The target is small ribosomal subunit protein bS16 from Moorella thermoacetica.

Target sequence: MATKIRLKRMGAKKAPFYRLVVADSRSPRDGRVVEEIGYYNPVKQPVEIKVDEEKALHWLTTGAQPSETVRALLKKAGVWQKYIAAREAK

Starting nanobody, numbered sequentially along the chain: EVQLVESGGGLVQAGGSLRLSCAASGFTFDVYKEGWYRQAPGKQRVVVASILLGIFTSYANSVKGRFTISRDNAKNTVYLQMNSLKPEDTAVYYCARTDLADDDDVTSWGQGTQVTVSS

The predicted pose of the binder on its target:
């Protein structure tokens, strides 16, 4: 079973909001999620990125595949770098 | 509801440079992966460059080192600087957007701008 970490769009057209979610790769885009691990709020100035680091690292180290955008957000939040460091320490 | 308008195309001799602009109309937040695509006569439209979250760039191998994508968030505009142009770069260039929650499926296209590189 493959899992992925992707964005789920929420909010209204003029007030977009995104959650970072873990989902089975077979699930529809707007379908059931396994866990929410953070959010991206582009309406705020400056933009707000929140990642639950413990949850994110857990899923990454167990093989969940982040989308290109999730990976970019994890890099901006500093979490990707921690994942790489943890992986290389093994 | 958002229109993308390309500009900056034209005729240029090989070795020359052009800068394409893609202005978005309407009120938009930083919720898109943005890119430039091109379509040569009789060919399929292919990606040339993309930019994500204003800083993460990707380029087709045929343009690496010659083309640079950038974004000016204040102007809601994406640029493609094209240097060392070659006749094979001749194409209609389109800017494009994909919502951050979508996988690589383009949600908006511009109308295109012609770039012609003479030998």
């Amino acid at each position: 079973m493959a899992t992925k970490i992707r964005l789920k769009r929420m909010g209204a057209k003029k007030a977009p909001f995104y959650r970072l979610v873990v989902a089975d790769s077979r699930s529809p885009r707007d379908g059931r999620v396994v866990e929410e691990i953070g959010y991206y709020n582009p309406v705020k100035q400056p933009v707000e990125i929140k990642v639950d680091e413990e949850k994110a690292l857990h899923w990454l180290t167990t093989g969940a595949q982040p989308s290109e955008t999730v990976r970019a957000l994890l890099k901006k939040a500093g979490v990707w770098q921690k994942y790489i460091a943890a992986r290389e320490a093994k | 509801e958002v229109q993308l308008v390309e500009s900056g195309g034209g005729l240029v001799q090989a070795g020359g440079s052009l800068r394409l602009s893609c202005a978005a109309s309407g009120f938009t937040f930083d919720v898109y992966k943005e890119g430039w695509y091109r379509q040569a006569p009789g060919k399929q439209r292919v990606v040339v460059a993309s930019i994500l979250l204003g800083i993460f760039t990707s380029y087709a191998n045929s343009v690496k080192g010659r083309f640079t994508i950038s974004r000016d968030n204040a102007k809601n505009t994406v640029y493609l600087q094209m240097n060392s142009l070659k006749p094979e770069d001749t194409a209609v260039y389109y800017c494009a957007r994909t919502d951050l929650a979508d996988d690589d499926d383009v949600t908006s296209w511009g109308q295109g701008t012609q770039v012609t590189v003479s030998s």

Every structure and binding outcome here is a computed prediction, and nothing has been measured.

Is this binder improved by D102T, in CDR3? It appears not; predicted binding hardly changes. The binder's D102 lies against the target's R29 and forms a salt bridge with it, whereas the neutral threonine only grazes that arginine. The salt bridge seems dispensable, although a new contact between binder F27 and target K14 may offset its loss. The starting design remains the baseline.

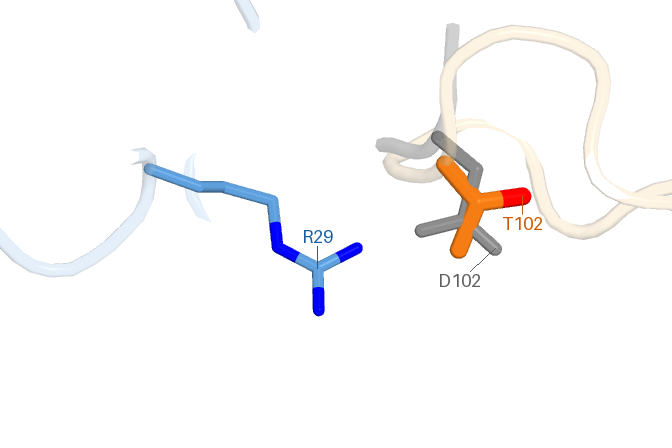
D102T is shown beside target R29, with the old side chain in gray, the new one in orange and the target in blue. In every panel, a dashed line is a polar contact in that particular model; some don't hold up in repeat predictions, and the text doesn't count them.

Is K33E, in CDR1, likely to strengthen binding? No, it is predicted to weaken it greatly. The binder's K33 forms a salt bridge with E68 on a target helix. Glutamate would set two negative charges face to face, which probably explains why the mutant has no reliable bound arrangement. The baseline keeps K33.

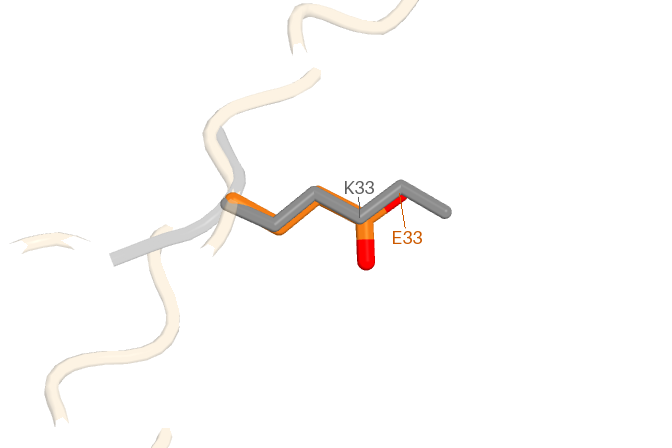
K33E is shown with the earlier binder overlaid on the new pose, and no target residue near enough to draw.

Is it true that D102S would leave binding to the target unaffected? Yes, the prediction is essentially unchanged. Serine gives up the salt bridge to target R29 and makes no lasting contact of its own, while binder E1 and F27 gain contacts with the target's K13–K14 loop. As with threonine, the charge seems optional, but removing it brings no advantage and the baseline stands.

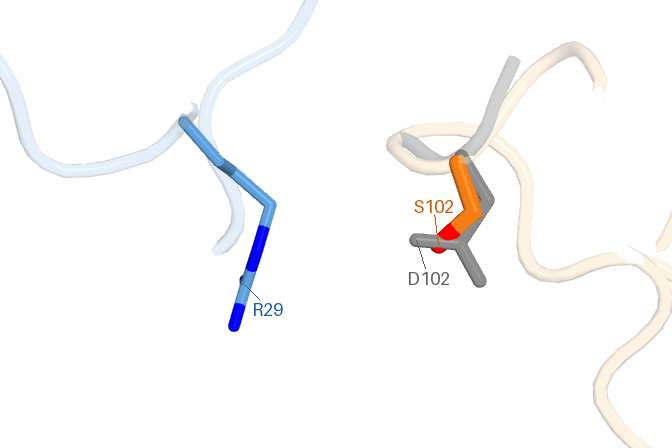
D102S is shown with target R29.

Is this binder improved by F29L, in CDR1? It appears not; predicted binding worsens. The phenylalanine rests on the target's P16, P42 and V43, a nonpolar patch formed by loops. Leucine makes no consistent contact, and nearby binder V31 loses touch with target P16 and Y18. Hydrophobicity alone seems insufficient, perhaps because leucine lacks the reach and broad face of a ring. The mutation is dropped.

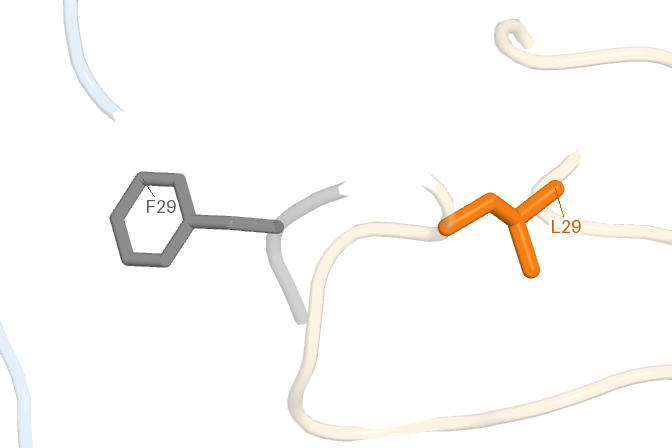
F29L is shown with the earlier binder superimposed on the new pose, and no target residue within drawing range.

Is D99E, in CDR3, likely to strengthen binding? No, the predicted loss is large. The binder's D99 forms a salt bridge with target R9, and both hydrogen-bonds to and presses against target Y18, each on a strand. Glutamate keeps the charge, yet the mutant cannot be placed on the target with confidence. Its extra methylene probably pushes the carboxylate out of position. D99 stays.

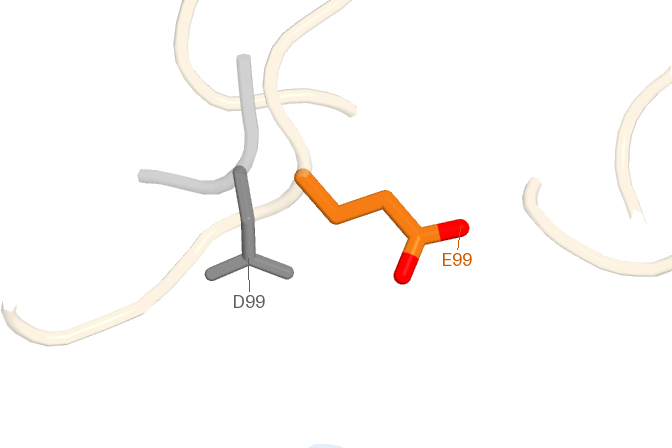
D99E is shown with the earlier binder overlaid on the new pose, and no target residue close enough to appear.

Is it true that F29W would leave binding unaffected? No, binding is predicted to rise. Tryptophan retains the phenylalanine's contacts with target P16 and V43 and trades P42 for K14, which binder F27 now also touches. Given the leucine result, a plausible reading is that a broad aromatic surface suits these loops, where it can lie against proline and the hydrocarbon part of lysine. This mutant becomes the baseline.

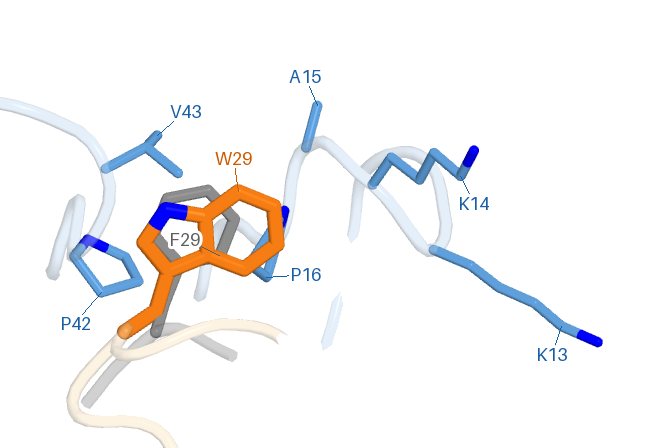
F29W is shown among target K13, K14, A15, P16, P42 and V43.

Is this binder improved by L53Y, in CDR2? It appears not; modelled binding falls sharply. In the baseline, L53 nestles against the target's Y40 and the helix residues A72, L73 and K76. With tyrosine, no convincing complex emerges. A longer, rigid side chain with a polar tip probably fits poorly in this largely nonpolar space, so leucine is retained.

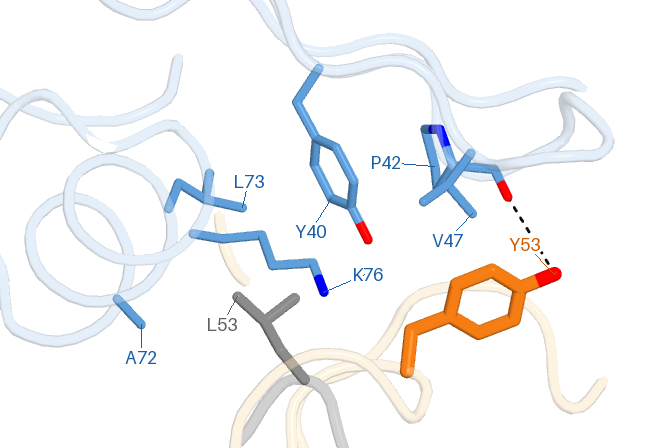
L53Y is shown with target Y40, P42, V47, A72, L73 and K76.

Is A101I, in CDR3, likely to strengthen binding? No, much weaker binding is expected. The binder's A101 tucks its methyl group against L7, R9 and Y18 on the target's strands, while the isoleucine mutant has no dependable placement. The likely cause is crowding, since a branched side chain needs far more room than a methyl. The baseline is unchanged.

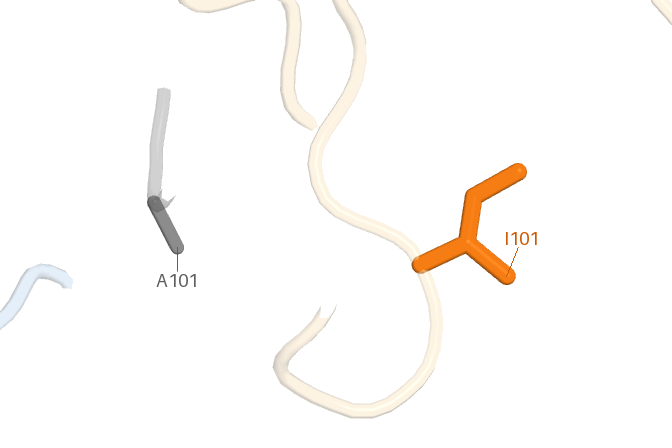
A101I is shown with the earlier binder laid over the new pose, and no target residue near enough to include.

Is it true that L100Y, in CDR3, would leave binding unaffected? No, predicted binding drops steeply. The binder's L100 sits against target Y18, Y40 and T69, where the strands meet a helix. Tyrosine leaves the binding mode uncertain, which suggests that its ring and hydroxyl cannot be accommodated where the compact leucine fits. The mutation is not kept.

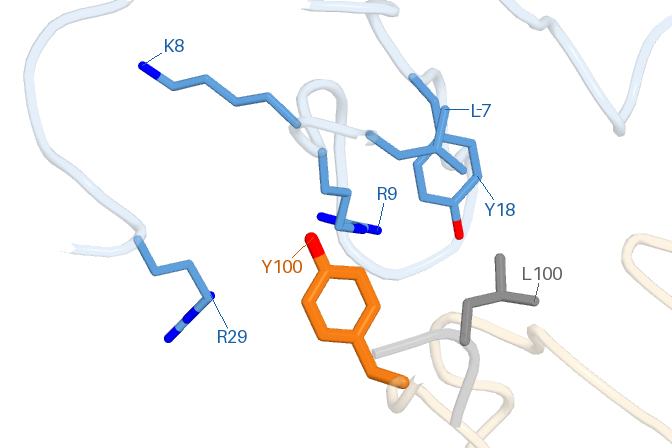
L100Y is shown with target L7, K8, R9, Y18 and R29, with the earlier binder overlaid on the new pose.

Is this binder improved by L100N? It appears not; computed binding is far worse. Leucine's contacts with target Y18, Y40 and T69 again give way to an unreliable complex. Asparagine is close to leucine in size, so bulk cannot explain both results, but its amide is a poor substitute for hydrocarbon beside aromatic rings. The site seems to need both moderate size and nonpolar character, and L100 stays.

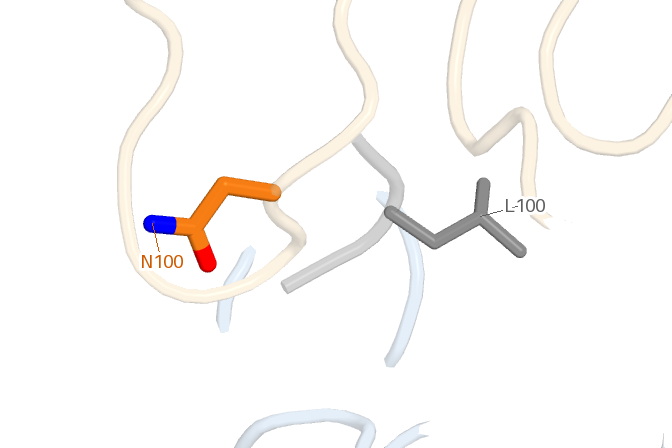
L100N is shown with the earlier binder superimposed on the new pose, and no target residue close enough to draw.

Is D99Q likely to strengthen binding? No, it is predicted to weaken it severely. Glutamine cannot reproduce the aspartate's salt bridge to target R9, and although an amide could hydrogen-bond to target Y18, no trustworthy bound structure results. Glutamate and glutamine share an extra methylene, so length may matter here, whatever the lost charge also costs. The baseline keeps its aspartate.

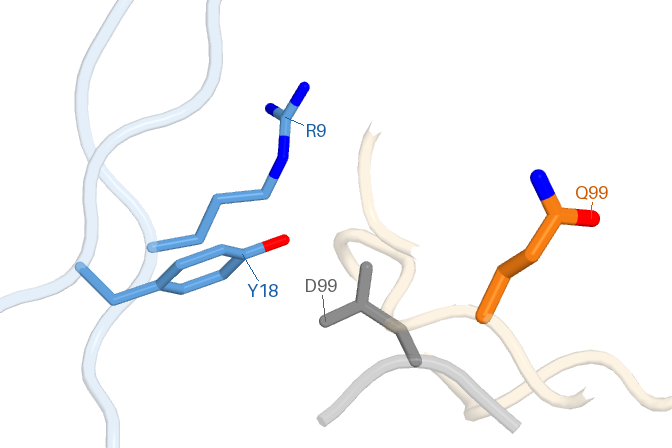
D99Q is shown with target R9 and Y18.

Is it true that I55E, in CDR2, would leave binding unaffected? No, predicted binding rises slightly. The isoleucine only brushes the target's K76, whereas glutamate forms a salt bridge with it. Elsewhere, binder A101 gains a backbone hydrogen bond to target R29 and loses its contact with R9. The new charge pair is the likeliest source of the gain, perhaps a small one because water competes for charges at an interface's edge. I55E joins F29W in the baseline.

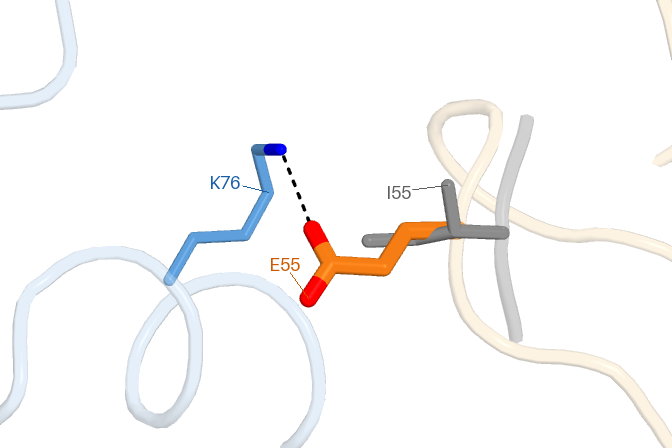
I55E is shown with target K76.

Is this binder improved by D102G? It appears not; the prediction stays about level. Glycine loses the salt bridge and scarcely reaches target R29, while binder E1 gains a salt bridge to target K13 and binder L100 a backbone hydrogen bond to target T69. These may compensate, but together with threonine and serine, the result suggests that this side chain matters little. The baseline keeps D102.

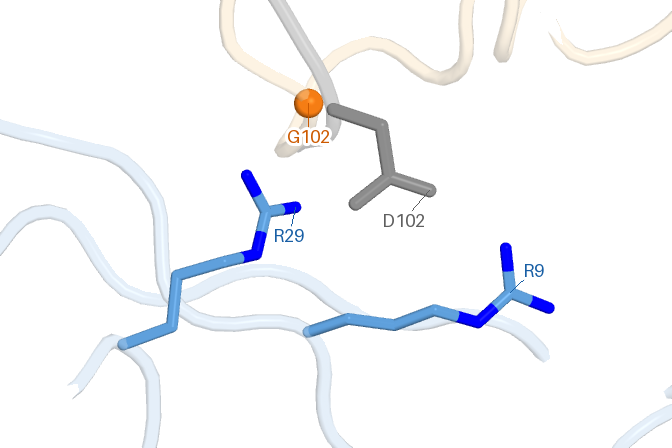
D102G is shown with target R9 and R29.

Is W29S likely to strengthen binding? No, it is expected to weaken it. Tryptophan covers target K14, P16 and V43, while the small, polar serine holds no stable contact. Binder F27 picks up target K13 and P16, apparently without making up the difference. As with leucine, removing the aromatic ring also costs the contact between binder V31 and target Y18, so the ring may help seat CDR1. W29 stays.

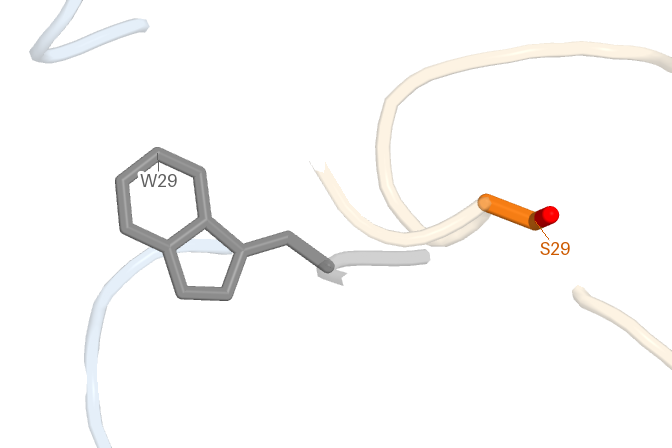
W29S is shown with the earlier binder laid over the new pose, and no target residue within drawing range.

Is it true that D99Q would leave binding unaffected now that the baseline carries I55E? No, predicted binding again drops a long way. Glutamine keeps none of the aspartate's interactions with target R9 and Y18. CDR1 is disturbed too: binder D30 loses its backbone hydrogen bond to target Y40, and V31 shifts from target P16 and Y18 onto Y40. This suggests that D99 helps align the wider interface, and it is retained.

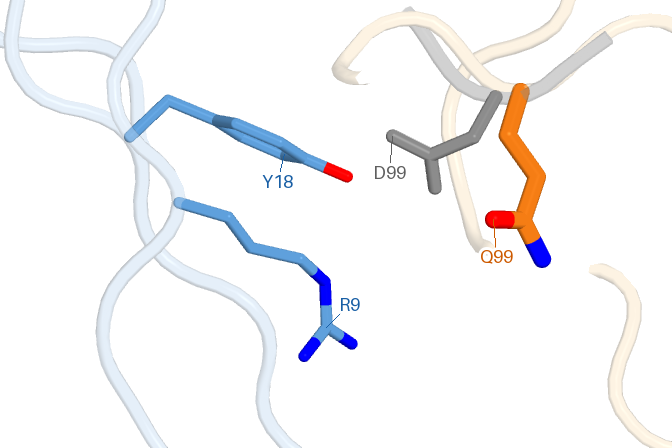
D99Q, made in the binder carrying I55E, is shown with target R9 and Y18.

Is this binder improved by D30V, in CDR1? It appears so, though the predicted gain is slight. The hydrogen bond to target Y40 survives, as a backbone interaction can, and valine adds nonpolar contact with target P42. Meanwhile binder W29 loses its contacts with target K14, P16 and V43, as binder F27 gains P16 and A101 regains target R9. Valine probably suits the proline better than aspartate does, but these shifts leave the cause uncertain. The mutation enters the baseline.

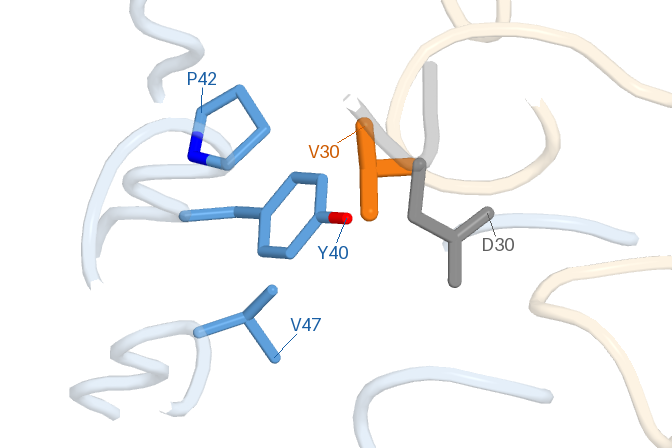
D30V is shown with target Y40, P42 and V47.

The best design overall carries F29W/D30V/I55E. It is predicted to bind far better than the starting nanobody, with moderate confidence in the modelled interface.

Final sequence: EVQLVESGGGLVQAGGSLRLSCAASGFTWVVYKEGWYRQAPGKQRVVVASILLGEFTSYANSVKGRFTISRDNAKNTVYLQMNSLKPEDTAVYYCARTDLADDDDVTSWGQGTQVTVSS

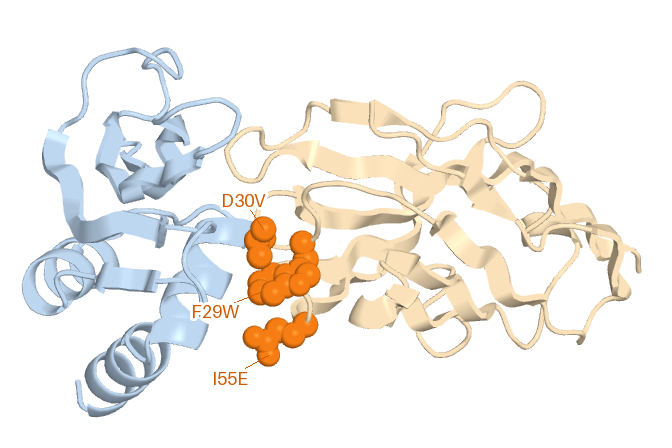
The whole final complex is shown with the target in pale blue, the binder in pale orange and the F29W/D30V/I55E side chains as orange spheres.

The predictions favor a binder whose CDR3 fits the target's strands closely: a short acidic D99 for target R9 and Y18, an aliphatic L100 for target Y18, Y40 and T69, and a small A101 beside target L7. Along the target's helix, they favor nonpolar contact from binder L52, L53 and F56, of which only L53 is tested by mutation. Complementary charges flank that patch, with binder K33 facing target E68 and, for a smaller benefit, binder E55 facing target K76.

At the target's loops around P16 and P42, the predictions favor nonpolar CDR1 residues, with F27, V30 and V31 making the final contacts. Binder position 29 does best with an aromatic, especially tryptophan, although its role is unclear once V30 is present. Position 102 tolerates threonine, serine or glycine, so its salt bridge appears optional. The changes to avoid, on these predictions, are a longer side chain at 99, tyrosine at 53 or 100, a polar amide at 100, added bulk at 101, a negative charge at 33, and leucine or serine at 29.